# Nanobody variants against a glutathione transferase

The target was a glutathione transferase from Euthyneura.

Target sequence: MAKLYYFNGRGLGEMVRLTLAAGGIQFTEEFVTEREQFLKLIEDGKLLFKQMPLLEIDGKQIVQSKAIVRYLGKKTGLQGKNDDEALLVDQFFEGGRDFMTPAMMIGISPEDEALATIKKTVLPKYLPIFEKIAAKNGTGYLVGNSLTLADLSLLEPLLVYVEYLGKGIFQDFPALQKFFDTTTGLPRISEYLNGPIRKPKNSPEIVDVVKKVLAWS

Starting nanobody, numbered sequentially along the chain: AVQLQASGGGFVQPGGSLRLSCAASGFISGLKAMGWFRQAPGKEREFVSAITLEFGFTYYADSVKGRFTISRDNSKNTVYLQMNSLRAEDTATYYCAASDGLLQFTKEEFQYWGQGTQVTVSS

Folding the sequences together gives this model.
Amino acid sequence: MAKLYYFNGRGLGEMVRLTLAAGGIQFTEEFVTEREQFLKLIEDGKLLFKQMPLLEIDGKQIVQSKAIVRYLGKKTGLQGKNDDEALLVDQFFEGGRDFMTPAMMIGISPEDEALATIKKTVLPKYLPIFEKIAAKNGTGYLVGNSLTLADLSLLEPLLVYVEYLGKGIFQDFPALQKFFDTTTGLPRISEYLNGPIRKPKNSPEIVDVVKKVLAWS
Amino acid sequence: AVQLQASGGGFVQPGGSLRLSCAASGFISGLKAMGWFRQAPGKEREFVSAITLEFGFTYYADSVKGRFTISRDNSKNTVYLQMNSLRAEDTATYYCAASDGLLQFTKEEFQYWGQGTQVTVSS
């Protein structure tokens, strides 16, 4: 019954899709491919901040990808079991969002330069931090013994970095290897990642659609 | 306040090269990206290139890919645009710009602008 309005690509919509899937929430998608569609959503008052993604769920129209994901996490039990866990979940969620920003640059920057930068600077900054978090927790998850938004927030960038650079990025990070195998092995996540809803790597075509719809110039 | 000082413009023949510089000063610790835009007389300002300041990811307009290179020197808070194989259509006032927000790397999200520097490509 949920409906997601976004581009037919990953972007800020992918964390929403991953969270919907992990939470077991069925959804349909409305792909915005033309500027007229985007302007119509604004005219109808559906985009509070004139930005996508938009999720229609439970009779609500929710904008801001992180707000959407936090709503879904609360609805599906992904925010931790108590206030102390919830604090850690939110802290690590935000860290994962920071870690995702460089991954989004791969589709925009010259690819070889972007991948070199990721290997030489981005991964050395973030992988040791998340390795220590995962190792300290010792369960295959970042917080507690079950899936939370913290895990989904870290998984998204790791999926991209593995896609481009291979699982060899975990060579010195055994707790992250266990984390990756644990989370990608969960039935709902595995079904999403191997299913038809999962978007491919961003292409020049989707970047051009984004530019057209948003009137970048 | 952030101040951006652009320099390095000039006159050059087609096929020539120029290097633009943009030095940032003031309250710059929050800057996330710097870039270059250009505006020819009677035309709208258009994006040329940008670089992120934490990790140095670069982005180029299609019209300059392979000819222009953006780089940075964080120790001097300076961004450079190396412009090679210049053409008459590159003639414009070039503006340095900067952003202090979390960006999807788009030219519409730049908040700070320098004075222009003129680049003229003519035989």
């Amino acid at each position: 019954m949920a409906k997601l309005y976004y581009f037919n690509g990953r972007g800020l919509g992918e964390m929403v899709r991953l969270t919907l899937a992990a939470g077991g929430i069925q959804f349909t998608e409305e792909f915005v491919t033309e500027r007229e569609q985007f302007l119509k959503l604004i005219e109808d008052g559906k985009l509070l901040f004139k930005q996508m993604p938009l999720l229609e769920i439970d009779g609500k129209q929710i904008v801001q990808s992180k707000a959407i994901v936090r709503y879904l996490g609360k609805k599906t039990g992904l925010q931790g079991k108590n206030d102390d866990e919830a604090l850690l979940v939110d802290q690590f969620f935000e860290g994962g969002r920071d870690f995702m920003t460089p991954a989004m640059m791969i589709g925009i920057s010259p690819e070889d330069e972007a991948l070199a930068t990721i290997k030489k600077t981005v991964l050395p900054k973030y992988l040791p931090i998340f390795e220590k978090i995962a190792a300290k927790n010792g369960t295959g998850y970042l917080v507690g013994n079950s899936l939370t938004l913290a895990d989904l927030s870290l998984l998204e960038p790791l999926l991209v970095y593995v896609e481009y650079l291979g699982k060899g990025i975990f060579q010195d990070f055994p707790a992250l290897q266990k984390f990756f195998d644990t989370t990608t092995g969960l039935p709902r996540i595995s079904e999403y990642l191997n299913g038809p809803i999962r978007k491919p790597k961003n292409s020049p075509e989707i970047v051009d659609v984004v530019k057209k719809v948003l009137a970048w110039s | 306040a952030v101040q951006l000082q652009a320099s390095g413009g000039g006159f050059v023949q087609p096929g020539g090269s120029l290097r633009l510089s943009c030095a940032a000063s003031g309250f710059i610790s929050g800057l996330k990206a710097m870039g270059w835009f250009r505006q020819a007389p009677g035309k709208e300002r258009e994006f040329v290139s940008a670089i992120t300041l934490e990790f140095g990811f670069t982005y180029y307009a299609d019209s300059v890919k392979g000819r222009f290179t953006i780089s940075r020197d964080n120790s001097k808070n300076t961004v450079y645009l190396q412009m090679n194989s210049l053409r008459a259509e590159d003639t414009a006032t070039y503006y340095c710009a900067a952003s202090d927000g979390l960006l999807q790397f788009t030219k519409e999200e730049f908040q700070y602008w320098g004075q222009g520097t003129q680049v003229t490509v003519s035989s």

All structures were computer models, and the effects on binding were predicted from them rather than measured.

## Trial 1: F55I

F55I, in CDR2, made predicted binding far weaker than that of the starting design, the first reference. The binder's Phe55 had nestled among target residues Pro102, Thr121, Val122, Lys125 and Tyr126, whereas the variant could not be placed reliably. A shorter, branched side chain probably could not span these helical surfaces as the flat ring did.

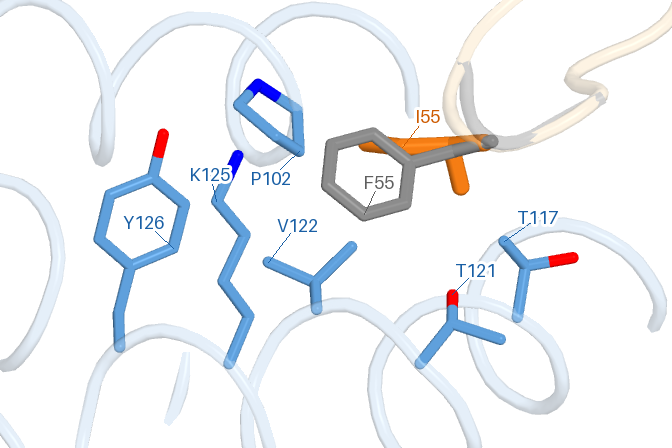
F55I laid onto the reference pose, with the old side chain gray, the new one orange and target residues, including Pro102, Val122 and Tyr126, blue. In every panel, a dashed line is a polar contact in that particular model; the text follows the consensus of the predictions, so the two can differ.

## Trial 2: F55I+F57S

With F55I+F57S, the modelled interaction got much weaker. The binder's Phe57, also in CDR2, had lain against a largely nonpolar target patch of Pro102, Met105, Ala114, Thr117, Ile118 and Val122. Small, polar serine would cover little of it, although F55I alone had already caused the same loss of a dependable pose.

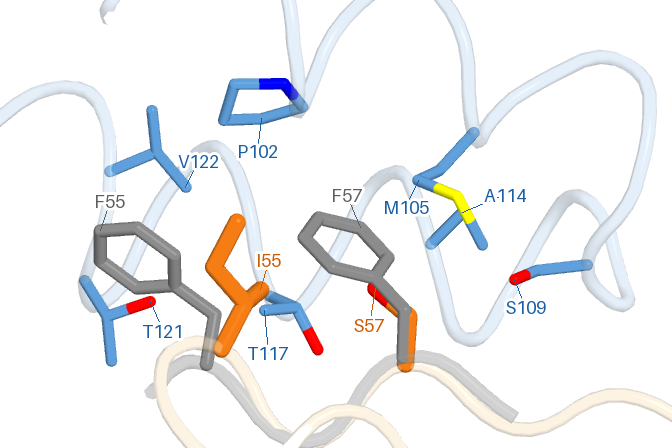
F55I+F57S laid onto the reference pose, beside target Pro102, Met105 and Val122.

## Trial 3: F55M+T58E

F55M+T58E was predicted to be severely damaging, and no clear binding mode emerged. The binder's Thr58 had made a backbone hydrogen bond to target Ser109 and a hydrogen bond to Glu113. The new glutamate may have repelled Glu113, while flexible methionine lacked the broad face of Phe55. Their effects could not be separated.

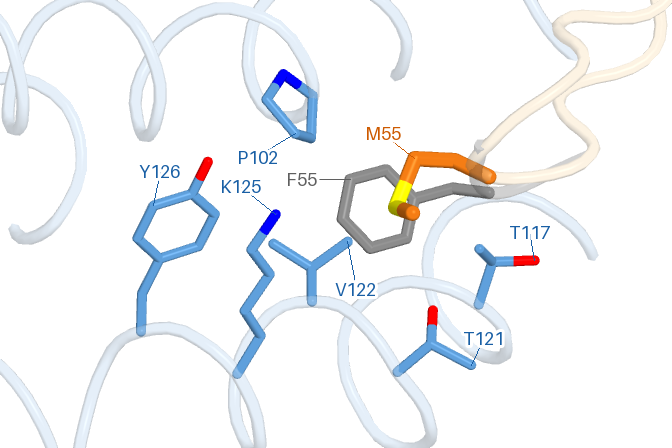
F55M laid onto the reference pose, near target Pro102, Val122 and Tyr126.

## Trial 4: T58L

Predicted binding was greatly reduced by T58L, and the binder's placement became uncertain. Leucine could not offer threonine's hydroxyl to target Glu113, and its greater bulk may have been hard to accommodate beside the target loop at Ser109 and Pro110.

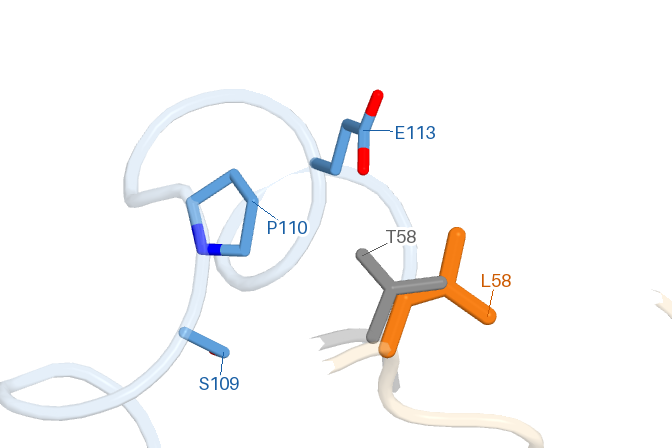
T58L beside target Ser109, Pro110 and Glu113.

## Trial 5: F57I+Y59L

The F57I+Y59L variant was predicted to bind far more weakly. The binder's Tyr59 had rested on target Ile108 and hydrogen-bonded to Lys211. With both CDR2 rings replaced, no convincing complex formed. Hydrophobic character alone was apparently insufficient, though either edit could have been responsible.

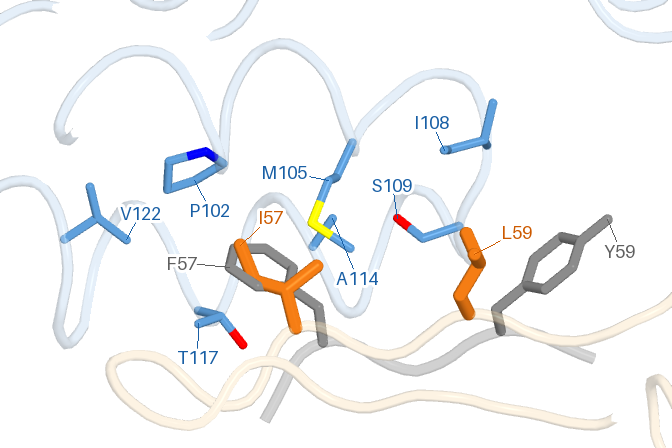
F57I+Y59L with target Pro102, Met105, Ile108 and Val122.

## Trial 6: T58P

T58P improved predicted binding. The binder's Pro58 kept the backbone hydrogen bond to target Ser109 and lay against Glu113 instead of hydrogen-bonding to it. Nearby, target Lys211 gained packing from binder Tyr59 and a salt bridge with framework residue Asp62.

Threonine's hydroxyl was therefore dispensable, which suggested that leucine's difficulty had been one of shape. Compact proline restricts the backbone and may have held CDR2 in a suitable conformation. This variant became the reference.

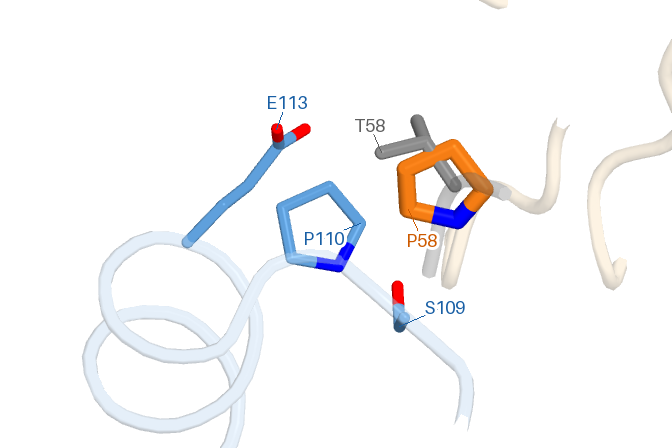
T58P beside target Ser109, Pro110 and Glu113.

## Trial 7: Y59N

The modelled interaction got weaker with Y59N. The binder's Asn59 still touched target Ile108, but lost both the packing and the hydrogen bond with Lys211. Although asparagine can form hydrogen bonds, it was probably too short to reach the lysine.

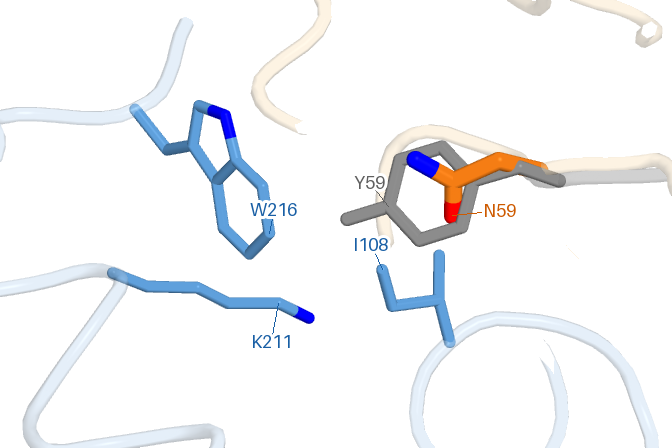
Y59N with target Ile108, Lys211 and Trp216.

## Trial 8: F57L+P58T

Predicted binding was far weaker after F57L+P58T. The binder's Phe57 had covered its target patch, now including Ser109, but the variant had no trustworthy pose. Because restoring Thr58 left F57L as the only difference from the starting design, that loss pointed to leucine, presumably a poor match for a surface suited to a ring.

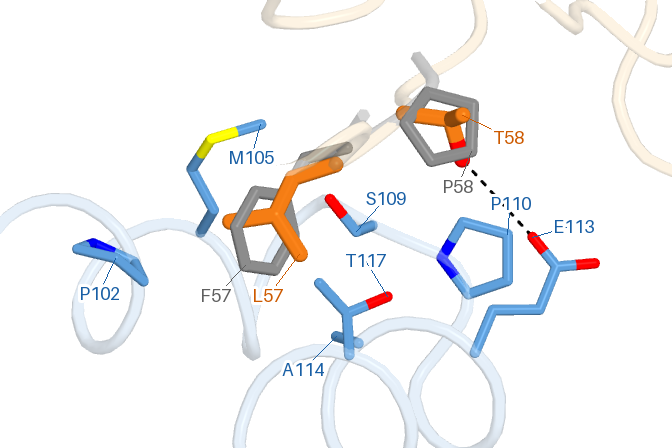
F57L+P58T near target Met105, Ser109, Glu113 and Ala114.

## Trial 9: F57T+L103V

F57T+L103V sharply reduced predicted binding and left the complex poorly defined. In the reference, binder Phe57 and the CDR3 residue Leu103 had both touched target Met105. Both edits shortened side chains around that methionine; losing the ring seemed the likelier cause, but was not tested separately here.

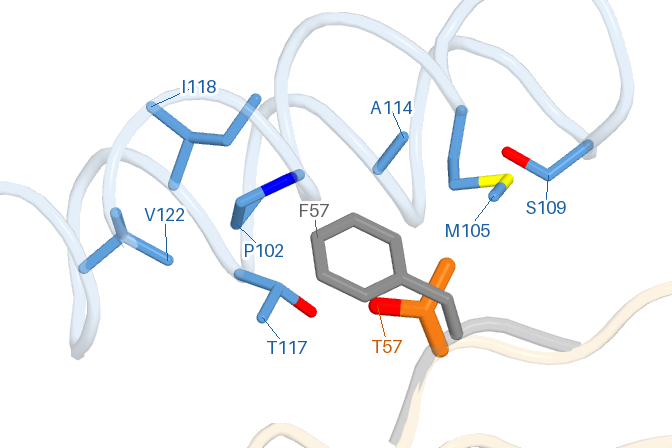
F57T among target Pro102, Met105, Ile118 and Val122.

## Trial 10: D100E+F110Y

The D100E+F110Y variant was predicted to bind more tightly. Neither CDR3 position made a steady target contact before or after. Elsewhere, binder Leu102 gained contact with target Thr101, and binder Leu103 with target Ile108, while binder Tyr59 shifted its packing from target Lys211 to Met105.

An indirect adjustment of the loop was plausible, but the contacts did not establish a mechanism or single out either edit. Both were carried forward in the new reference.

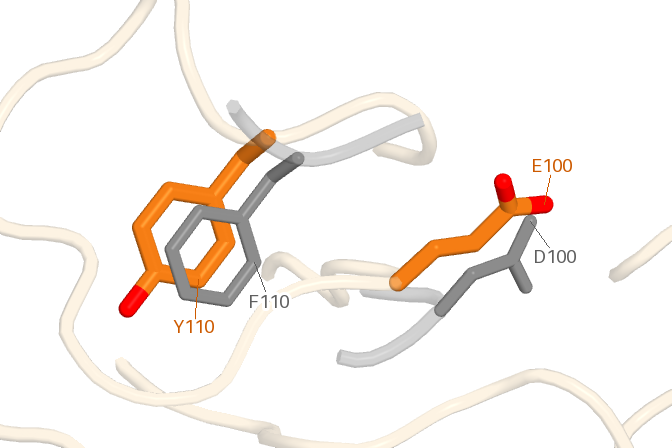
D100E+F110Y, with no target residue close enough to be drawn.

## Trial 11: F55T+P58T

F55T+P58T made the modelled interaction much weaker, with no reliable orientation on the target. It removed both the ring that reached from target Pro102 to Tyr126 and the proline beside Glu113. Since Thr58 had supported a defined complex at the start, the small, polar residue at binder position 55 was the stronger suspect.

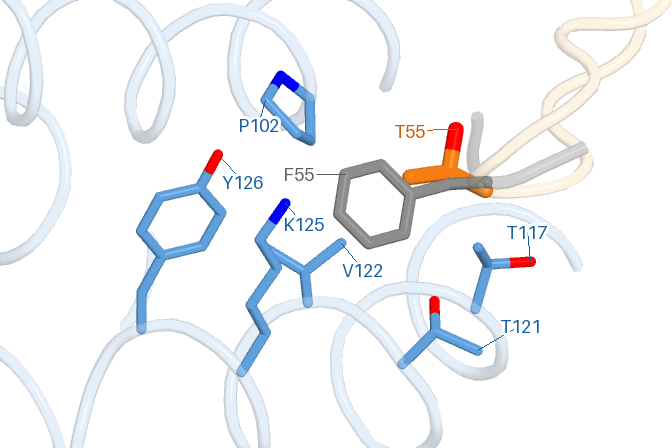
F55T near target Pro102, Thr121, Val122 and Tyr126.

## Trial 12: L103M

L103M was predicted to be tolerated, with binding essentially unchanged. The binder's Met103 retained contact with target Met105 and Ile108 and also reached Met104. The extra contact brought no clear benefit, perhaps because a flexible side chain costs more to hold still. The reference kept Leu103.

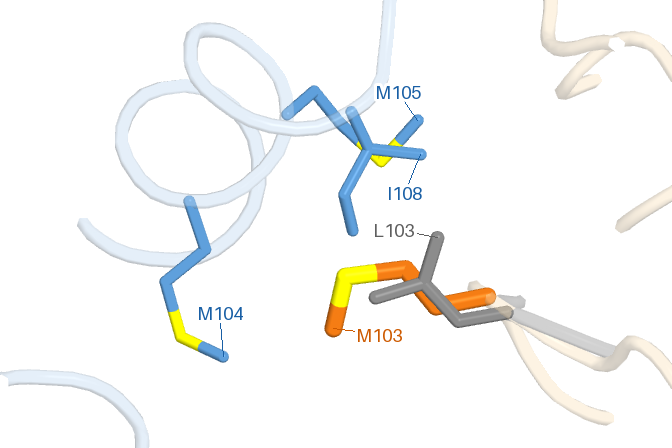
L103M against target Met104, Met105 and Ile108.

## Trial 13: I28T+A33Q

Predicted binding stayed about the same with I28T+A33Q. Neither CDR1 position engaged the target consistently in either form, which probably explained why more polar side chains mattered little. The edits were not retained.

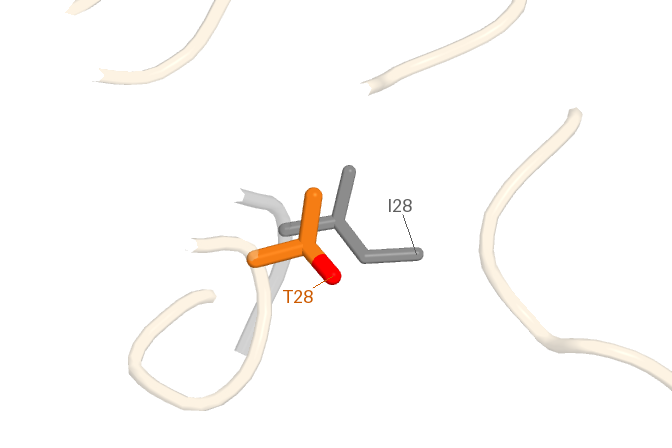
I28T, with no target residue near enough to be shown.

## Trial 14: P58T+L103V

P58T+L103V reduced predicted binding. The binder's Thr58 regained its hydrogen bond to target Glu113, and Val103 still met target Met105 and Ile108. However, binder Phe55 lost contact with target Tyr126, and binder Phe57 with target Ser109. This fitted the idea that proline positioned the neighbouring rings, although valine may also have contributed.

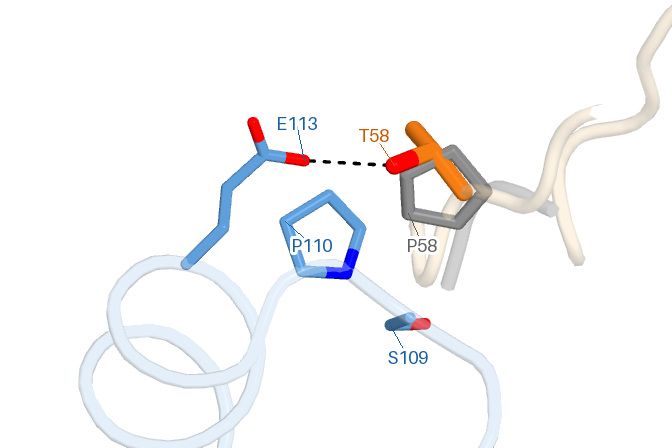
P58T beside target Ser109, Pro110 and Glu113.

## Trial 15: F55V+L102V

For F55V+L102V, predicted binding was far weaker. The binder's Val55 reached only target Thr121 and Val122, giving up Pro102, Lys125 and Tyr126. Binder Val102 no longer held steady contact with target Thr101. The shrunken footprint at position 55 agreed with earlier replacements of the ring, though this pair did not isolate it.

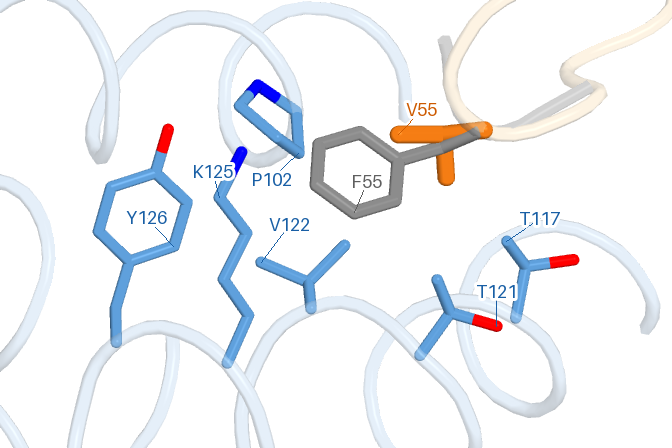
F55V with target Pro102, Thr121, Val122, Lys125 and Tyr126.

## Trial 16: L102V+L103M

With L102V+L103M, the modelled interaction got stronger. The binder's Val102 only grazed target Thr101, while Met103 lay across target Met104, Met105 and Ile108. Binder Phe105 also gained contact with target Ile108.

Since L103M alone had been neutral, L102V appeared to help, either by itself or together with methionine. Its slight contact did not explain the gain; a smaller residue may have let CDR3 settle differently. Both edits were kept.

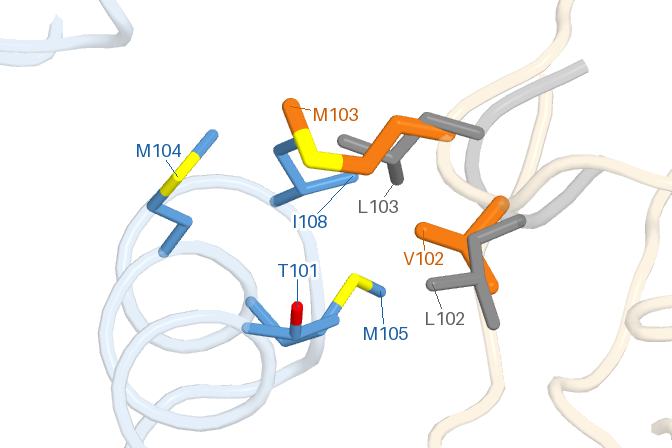
L102V+L103M beside target Thr101, Met104, Met105 and Ile108.

## The final design and what the target favored

The best design carried T58P+D100E+L102V+L103M+F110Y and was predicted to bind far more tightly than the start.

Final sequence: AVQLQASGGGFVQPGGSLRLSCAASGFISGLKAMGWFRQAPGKEREFVSAITLEFGFPYYADSVKGRFTISRDNSKNTVYLQMNSLRAEDTATYYCAASEGVMQFTKEEYQYWGQGTQVTVSS

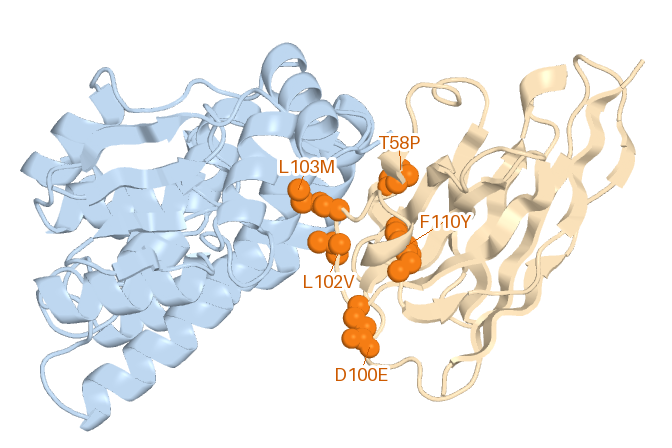
The final complex, with the target pale blue, the binder pale orange and side chains that differ from the start as orange spheres.

The predictions favored an interface centred on CDR2, with Phe55 and Phe57 spread over the target's helices and compact Pro58 beside target Ser109 and Glu113. At binder position 59 they preferred tyrosine, which finally rested on target Met105 and Ile108. Salt bridges flanked this core, from binder Glu54 to target Lys125 and from binder Asp62 to target Lys211, though neither binder residue was varied. Binder Lys65 remained near Lys211, a possible repulsion that went untested.

In CDR3, the predictions favored nonpolar coverage of target Met104, Met105, Ile108 and Trp216 by binder Met103 and Phe105. They preferred the binder's Val102 paired with Met103, and Glu100 paired with Tyr110 away from direct contact. They argued against replacing the CDR2 rings with aliphatic or small polar side chains, and against a bulky or, less certainly, acidic residue at position 58.